Engineer: A DUF982 domain-containing protein from Mesorhizobium poses a mixed chemical problem: helices expose nonpolar side chains right beside charged loops, and an antibody Fv has to accommodate both. What suits such a site?

The target sequence is: MDKLQFTVPVRIKADPTAHVSEIYDVDDALTFLQNWESGRLGPLYQTAMNSCFAAKVDEVTAEQARRDFLSFAHIAGILAKDDAPSSVSDSDDGLKPVPK

The starting Fv is: VH: EVQLVESGGGLVQPGGSLRLSCAASGFTFSDIDMNWVRQAPGKGLEWVGEIFSKRFSYSTHYAESVKGRFTISRDDSKNSLYLQMNSLKTEDTAVYYCARGGLDYDDDSGYYYSIDPWGQGTTVTVSS VL: DIVMTQTPLSLSVTPGQPASISCKSSQSLLGQNGYNYLNWVLQKPGQSPQRLIYEASNRASGVPDRFSGSGSGTDFTLKISRVEAEDVGVYYCMQYDDDITFGQGTKLEIK

Backbone model:
Amino acid sequence: MDKLQFTVPVRIKADPTAHVSEIYDVDDALTFLQNWESGRLGPLYQTAMNSCFAAKVDEVTAEQARRDFLSFAHIAGILAKDDAPSSVSDSDDGLKPVPK
Amino acid sequence: EVQLVESGGGLVQPGGSLRLSCAASGFTFSDIDMNWVRQAPGKGLEWVGEIFSKRFSYSTHYAESVKGRFTISRDDSKNSLYLQMNSLKTEDTAVYYCARGGLDYDDDSGYYYSIDPWGQGTTVTVSS
Amino acid sequence: DIVMTQTPLSLSVTPGQPASISCKSSQSLLGQNGYNYLNWVLQKPGQSPQRLIYEASNRASGVPDRFSGSGSGTDFTLKISRVEAEDVGVYYCMQYDDDITFGQGTKLEIK
């Protein structure tokens, strides 16, 4: 396994109409963050950017960068829910989310 | 019924320390982010900080006014949230609320952030 | 820090009349994903705060439809089409784009 690869991909949905994207490693995370030109640029965004850069120079682990990216995705509202089966299987138990 | 009950408030001198607790029930505590928000007498609401759920490695985030002095922690096995307050100042005098919070997702409406419900609060008075 | 500025800070309304509260942020709350990172919160007298509006315009569960939120970017408005006695309290806007900050609050009273 590459030193920069995440052990578990981060699953994101960048806007309400997009397909779920998977972020597999630090370079994918950096590419996403560098294209995140508007919206949330606060401390969580900056921490994720810094951790990803630090991981590329072996100052922190890829797992630390993954955790910081995950926290950013959470507060930015782009973290995907558990994957619904796509073309492979249908495991939906018929429950629908209720608006909060 | 979701319930949040704060405790541990009281009178303390400047420079002192105090630990607040919040007992949670009626939801799966380990899945949910938690917040502390305070309200000084006769003033508005001020966010103190948050701690994310286990999924997000219990990451903590603080308002600048309390950073370095306050520490948020949680014990999921006891359904409890804590606020350790050190180096207290007179401007820390407030009612302190714990509140359930975090970002949630609905297939129909997308993501939205919520701080709801709030506890009844516990009063901290910092006075010489 | 994103500064949230509410106007007016106090509002006295005859029952049955409309009310309008403005909230301005020091920078845009509109995300690249199309979401406005803004909520409205109500604190009734002697009570803990409660959620009213999320994502600028969506009513929380149990909130009467006389409440509506609008706006985007830096300018947001909460409207009550017909004020009732139970609407008294302090209304706060809340941003969650950069940490969390609240407006100063708008106290609504009945004439």

Analyst: All structures and binding effects here are computed predictions, not measurements. HC and LC denote the antibody's heavy and light chains, numbered sequentially along each sequence shown. At the start, the HC loops cover the target's helix around His74 and the loop after it, while the LC reaches target Pro16 and the loop around Arg40. Each mutant is compared with the parent sequence, meaning the best design up to that point.

Engineer: HC Phe52, in CDR-H2, rests against target Leu44, Ser71 and His74. What does phenylalanine 52 to tyrosine do?

Analyst: Predicted affinity decreases, so phenylalanine stays. The mutant cannot be placed reliably on the target, which leaves its contacts unknown. The added hydroxyl may be hard to accommodate where the ring meets the helices.

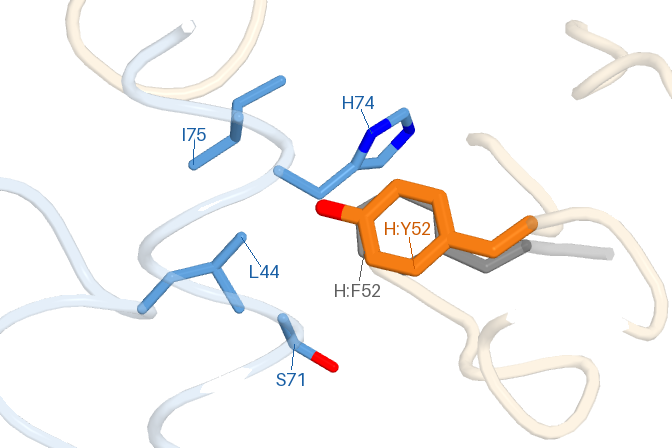
HC phenylalanine 52 to tyrosine is shown with the old side chain in gray, the new one in orange, and target Leu44, Ser71, His74 and Ile75 in blue. Only one of the repeated predictions is pictured each time, with dashes for its possible hydrogen bonds; the description keeps to bonds found in a majority of the models.

Engineer: In the same loop, HC Ser57 just grazes target Arg67. How about serine 57 to lysine?

Analyst: That gives a predicted loss and is dropped. There is no dependable model of the complex, though a positive charge near an arginine is plausibly unfavorable.

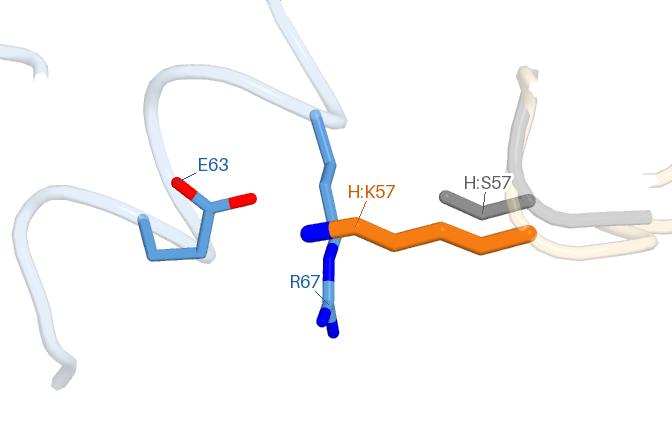
HC serine 57 to lysine is overlaid on the parent's pose, with target Glu63 and Arg67.

Engineer: HC Phe56 lies against target Leu70, His74 and Leu79. What follows from phenylalanine 56 to threonine?

Analyst: Predicted affinity decreases, and the parent sequence stands. The binding geometry is uncertain, but a small, polar threonine probably cannot cover those leucines as a phenyl ring does.

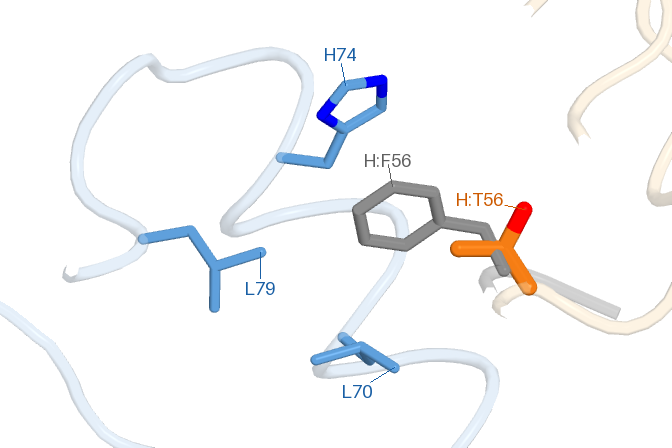
HC phenylalanine 56 to threonine is superimposed on the parent's pose beside target Leu70, His74 and Leu79.

Engineer: In CDR-L3, LC Asp98 contacts target Gly42. What happens with aspartate 98 to tyrosine?

Analyst: There is a predicted gain, and this mutant becomes the parent sequence. The tyrosine covers target Leu41 as well as Gly42. Elsewhere, HC Phe52 picks up target Ile75, while LC Asp97 loses its packing against target Arg40. A broad ring likely suits this stretch of loop better than a carboxylate, which is costly to remove from water.

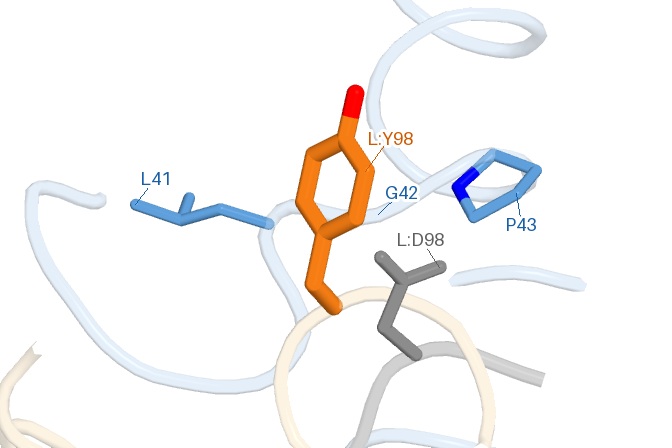
LC aspartate 98 to tyrosine appears with target Leu41, Gly42 and Pro43.

Engineer: HC Tyr112, in CDR-H3, makes only glancing contact with target Lys100. And tyrosine 112 to glutamate?

Analyst: Predicted affinity increases, so the substitution is carried forward. The glutamate has no persistent partner on the target, and the contacts do not explain the result. Longer-range attraction to the lysine is only a possibility.

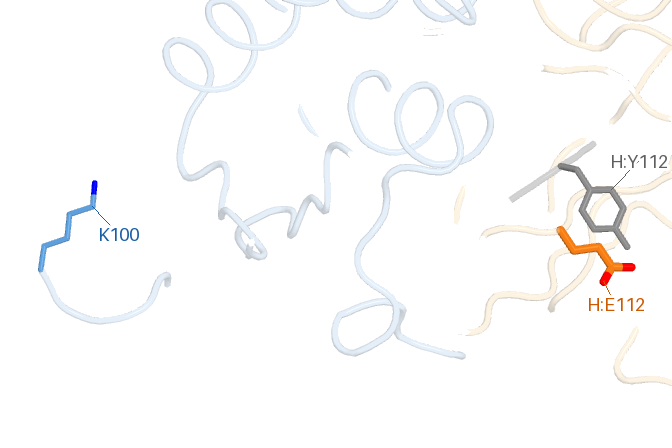
HC tyrosine 112 to glutamate is drawn with target Lys100.

Engineer: LC Gly31, in CDR-L1, brushes target Ser38 and Gly39. How does glycine 31 to lysine fare?

Analyst: It brings a predicted gain and joins the parent sequence. The lysine itself only skims target Ser38, but the antibody settles differently. HC Ser59 and the backbone of HC Phe56 now hydrogen-bond to target Ser71, and HC His61 moves from target Leu44 to Pro43. LC Gln32 gives up its packing against target Trp36 and a backbone hydrogen bond to Ser38. The benefit may be indirect, since replacing a flexible glycine can reshape a loop.

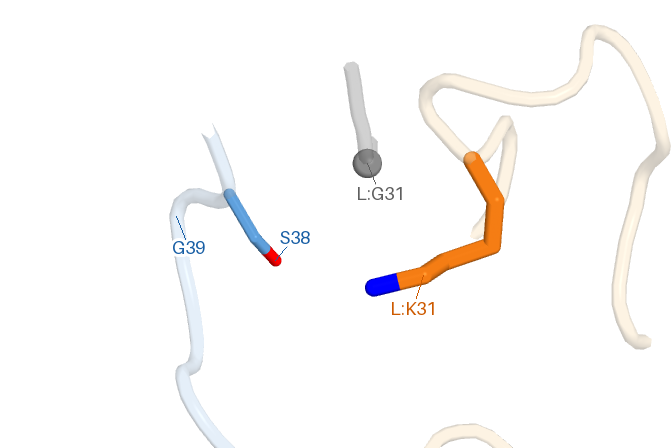
LC glycine 31 to lysine is shown near target Ser38 and Gly39.

Engineer: LC Ala60, in CDR-L2, has no lasting contact with the target. What about alanine 60 to serine?

Analyst: Predicted affinity is essentially unchanged, and alanine is retained. The modelled pose moves, but serine also makes no stable contact, so its hydroxyl presumably has little to offer here.

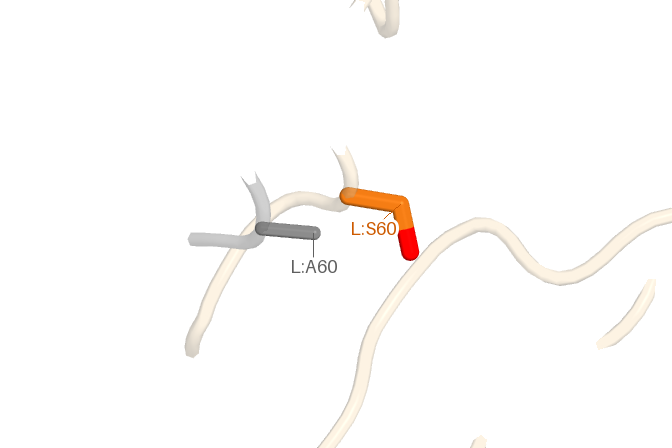
LC alanine 60 to serine is shown with no target residue near enough to draw.

Engineer: Back in CDR-L1, LC Tyr35 sits against target Pro16. What comes of tyrosine 35 to isoleucine?

Analyst: The predicted loss is large, so tyrosine stays. Isoleucine holds no contact with the target, and the pose changes. The hydrogen bonds from HC Tyr111 to the target's Gly77 backbone and from LC Tyr98 to its Arg40 backbone disappear, as does LC Ile2 packing against that arginine. Aromatic rings pair well with proline, and this pairing may help position the wider interface.

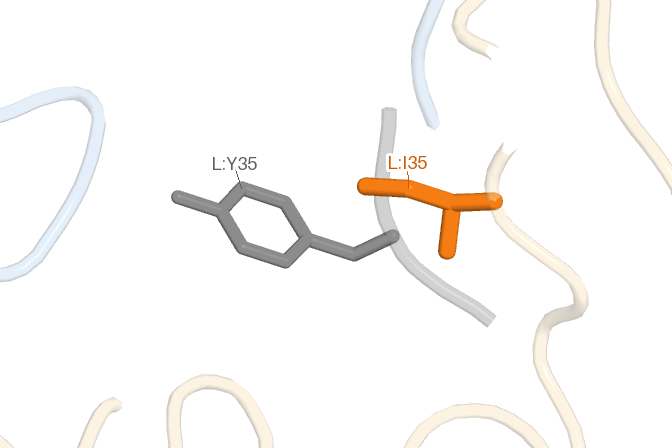
LC tyrosine 35 to isoleucine is shown with the parent laid onto the mutant's pose and no target residue close enough to draw.

Engineer: LC Leu30, in the same loop, does not consistently reach the target. What does leucine 30 to phenylalanine give?

Analyst: It is about neutral for predicted affinity and is not kept. The ring finds no regular partner either, suggesting that extra bulk here adds no useful surface.

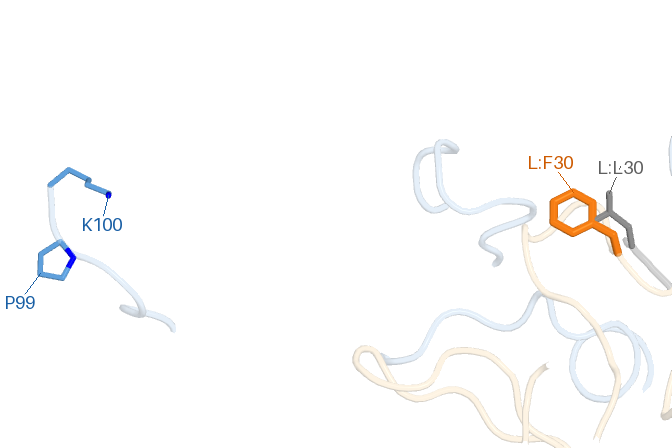
LC leucine 30 to phenylalanine appears with target Pro99 and Lys100.

Engineer: LC Gln32 now lightly touches target Glu37 and Ser38. How does glutamine 32 to tyrosine compare?

Analyst: Predicted affinity decreases, and glutamine remains. Yet the tyrosine nestles against target Ala14, Trp36, Ser38 and Ile78 and hydrogen-bonds to the backbone of Ala76. Those contacts do not account for the result. Fitting the ring might carry a cost in strain or lost hydration.

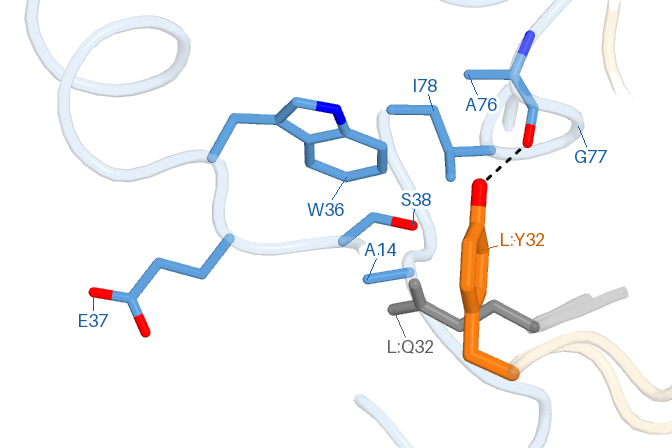
LC glutamine 32 to tyrosine is drawn among target residues including Ala14, Trp36, Ser38, Ala76 and Ile78.

Engineer: LC Gln95, in CDR-L3, is just within reach of target Arg40. What is the effect of glutamine 95 to glutamate?

Analyst: A predicted loss leaves the parent sequence as it is. Glutamate forms a salt bridge with target Arg40, and the antibody shifts. HC Leu103 gains contact with target His74, and LC Tyr98 with target Leu44. However, HC His61 leaves target Pro43, and HC Tyr111 and LC Tyr98 lose their hydrogen bonds to the target backbone at Gly77 and Arg40. The new charge pair apparently does not repay that disruption.

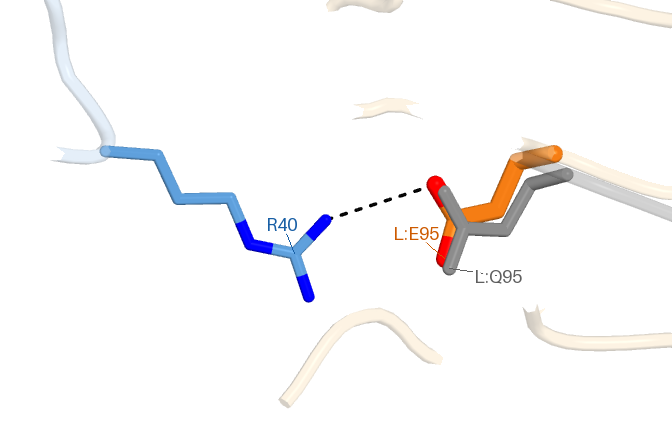
LC glutamine 95 to glutamate is shown beside target Arg40.

Engineer: HC Ser59, in CDR-H2, hydrogen-bonds to target Ser71. What about serine 59 to threonine?

Analyst: Predicted affinity increases, and threonine enters the parent sequence. It preserves the hydrogen bond and adds packing against target Leu44 and Ser71, although HC His61 loses contact with target Pro43. The extra methyl group probably fills a small space while the hydroxyl keeps its partner.

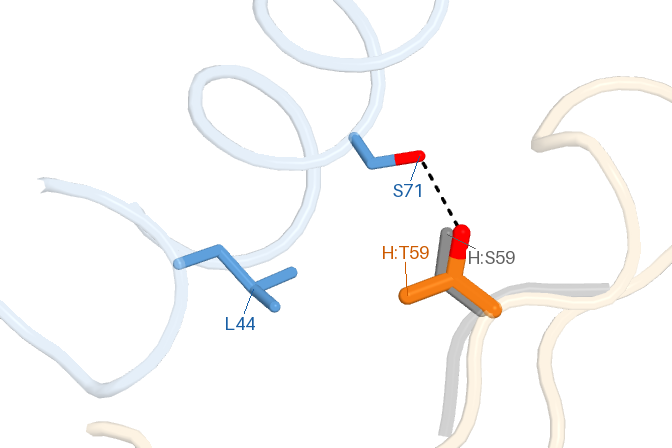
HC serine 59 to threonine appears with target Leu44 and Ser71.

Engineer: HC Phe56 still covers target Leu70, His74 and Leu79, with its backbone bonded to Ser71. What happens with phenylalanine 56 to lysine?

Analyst: Predicted affinity decreases sharply, and the mutant is set aside. No trustworthy pose emerges. As with threonine, removing the ring likely sacrifices nonpolar packing, and lysine would also bring a charge to the leucines.

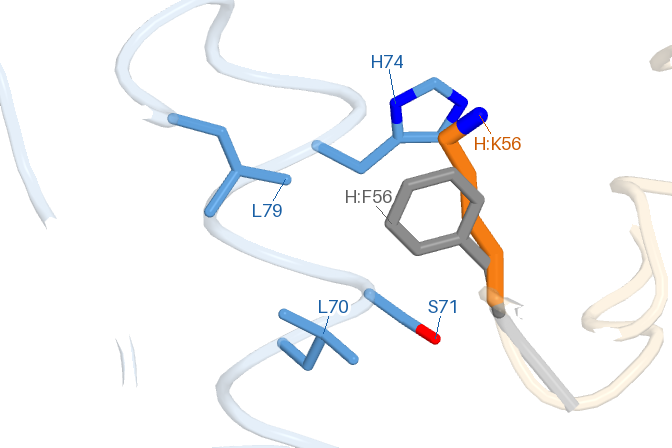
HC phenylalanine 56 to lysine is overlaid on the parent's pose with target Leu70, Ser71, His74 and Leu79.

Engineer: HC Phe52 now touches target Leu44, Ser71, His74 and Ile75. And phenylalanine 52 to leucine?

Analyst: The result is a predicted loss, so phenylalanine is kept. Leucine reaches only target His74, and packing against target Ser71 is gained by HC Phe56 but lost by HC Thr59. Together with the tyrosine mutant, this suggests a site fitted to a flat ring without a polar tip.

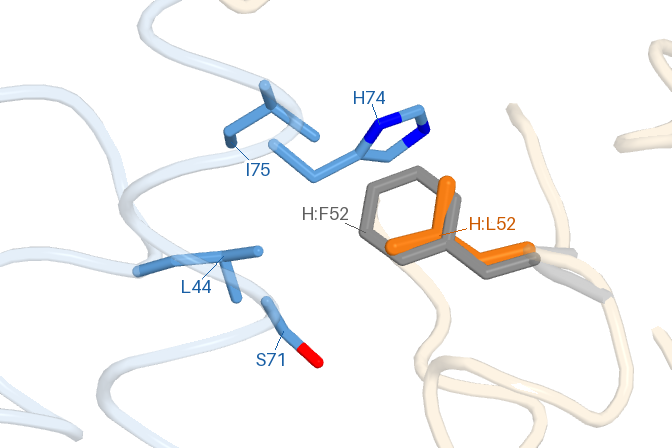
HC phenylalanine 52 to leucine is drawn with target Leu44, Ser71, His74 and Ile75.

Engineer: HC Ser57 remains in marginal contact with target Arg67. What does serine 57 to lysine do in the present parent sequence?

Analyst: Here the predicted loss is large, and serine stays. The lysine lies against target Arg67, bringing like charges together. Repulsion would fit the outcome in both backgrounds, though crowding could contribute.

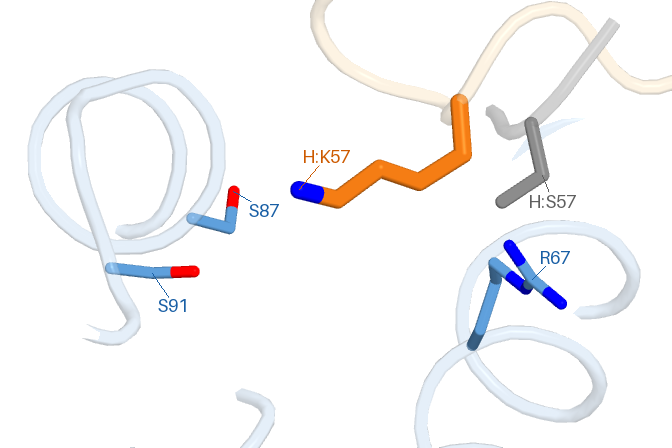
HC serine 57 to lysine is shown with target Arg67, Ser87 and Ser91.

Engineer: Which design ranks highest overall?

Analyst: It combines LC aspartate 98 to tyrosine, HC tyrosine 112 to glutamate, LC glycine 31 to lysine and HC serine 59 to threonine. The predicted gain over the start is large, and the interface is modelled with confidence.

Its sequence is: VH: EVQLVESGGGLVQPGGSLRLSCAASGFTFSDIDMNWVRQAPGKGLEWVGEIFSKRFSYTTHYAESVKGRFTISRDDSKNSLYLQMNSLKTEDTAVYYCARGGLDYDDDSGYEYSIDPWGQGTTVTVSS VL: DIVMTQTPLSLSVTPGQPASISCKSSQSLLKQNGYNYLNWVLQKPGQSPQRLIYEASNRASGVPDRFSGSGSGTDFTLKISRVEAEDVGVYYCMQYDYDITFGQGTKLEIK

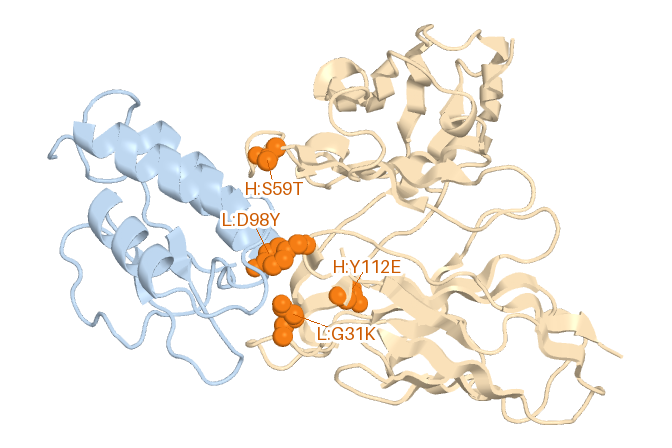
The whole final complex shows the target in pale blue and the antibody in pale orange, with side chains that differ from the start as orange spheres.

Engineer: So what does this target want from a binder?

Analyst: The predictions favor aromatic rings on its nonpolar patches: HC Phe52 and Phe56 around target His74, LC Tyr35 on target Pro16, and LC Tyr98, which ends up spanning target Arg40 to Pro43 plus Ile75 and Ala76. At HC position 59, they favor threonine, which both packs and hydrogen-bonds at target Ser71. LC Lys31 and HC Glu112 are preferred too, despite little direct contact.

Polar partners complete the modelled interface, although no mutant tests them individually. LC Asp97 and Asp99 pair with target Arg40, HC Asp107 with target Lys81, and HC Arg55 with target Asp82. HC Asp33 hydrogen-bonds to target His74, while HC Tyr111 and LC Asn33 engage the target backbone around Gly77.

The predictions disfavor removing the rings at HC 52, HC 56 or LC 35, adding a hydroxyl to HC Phe52, and placing lysine beside target Arg67. They also disfavor tyrosine at LC 32 and glutamate at LC 95, where attractive new contacts come with lower predicted affinity.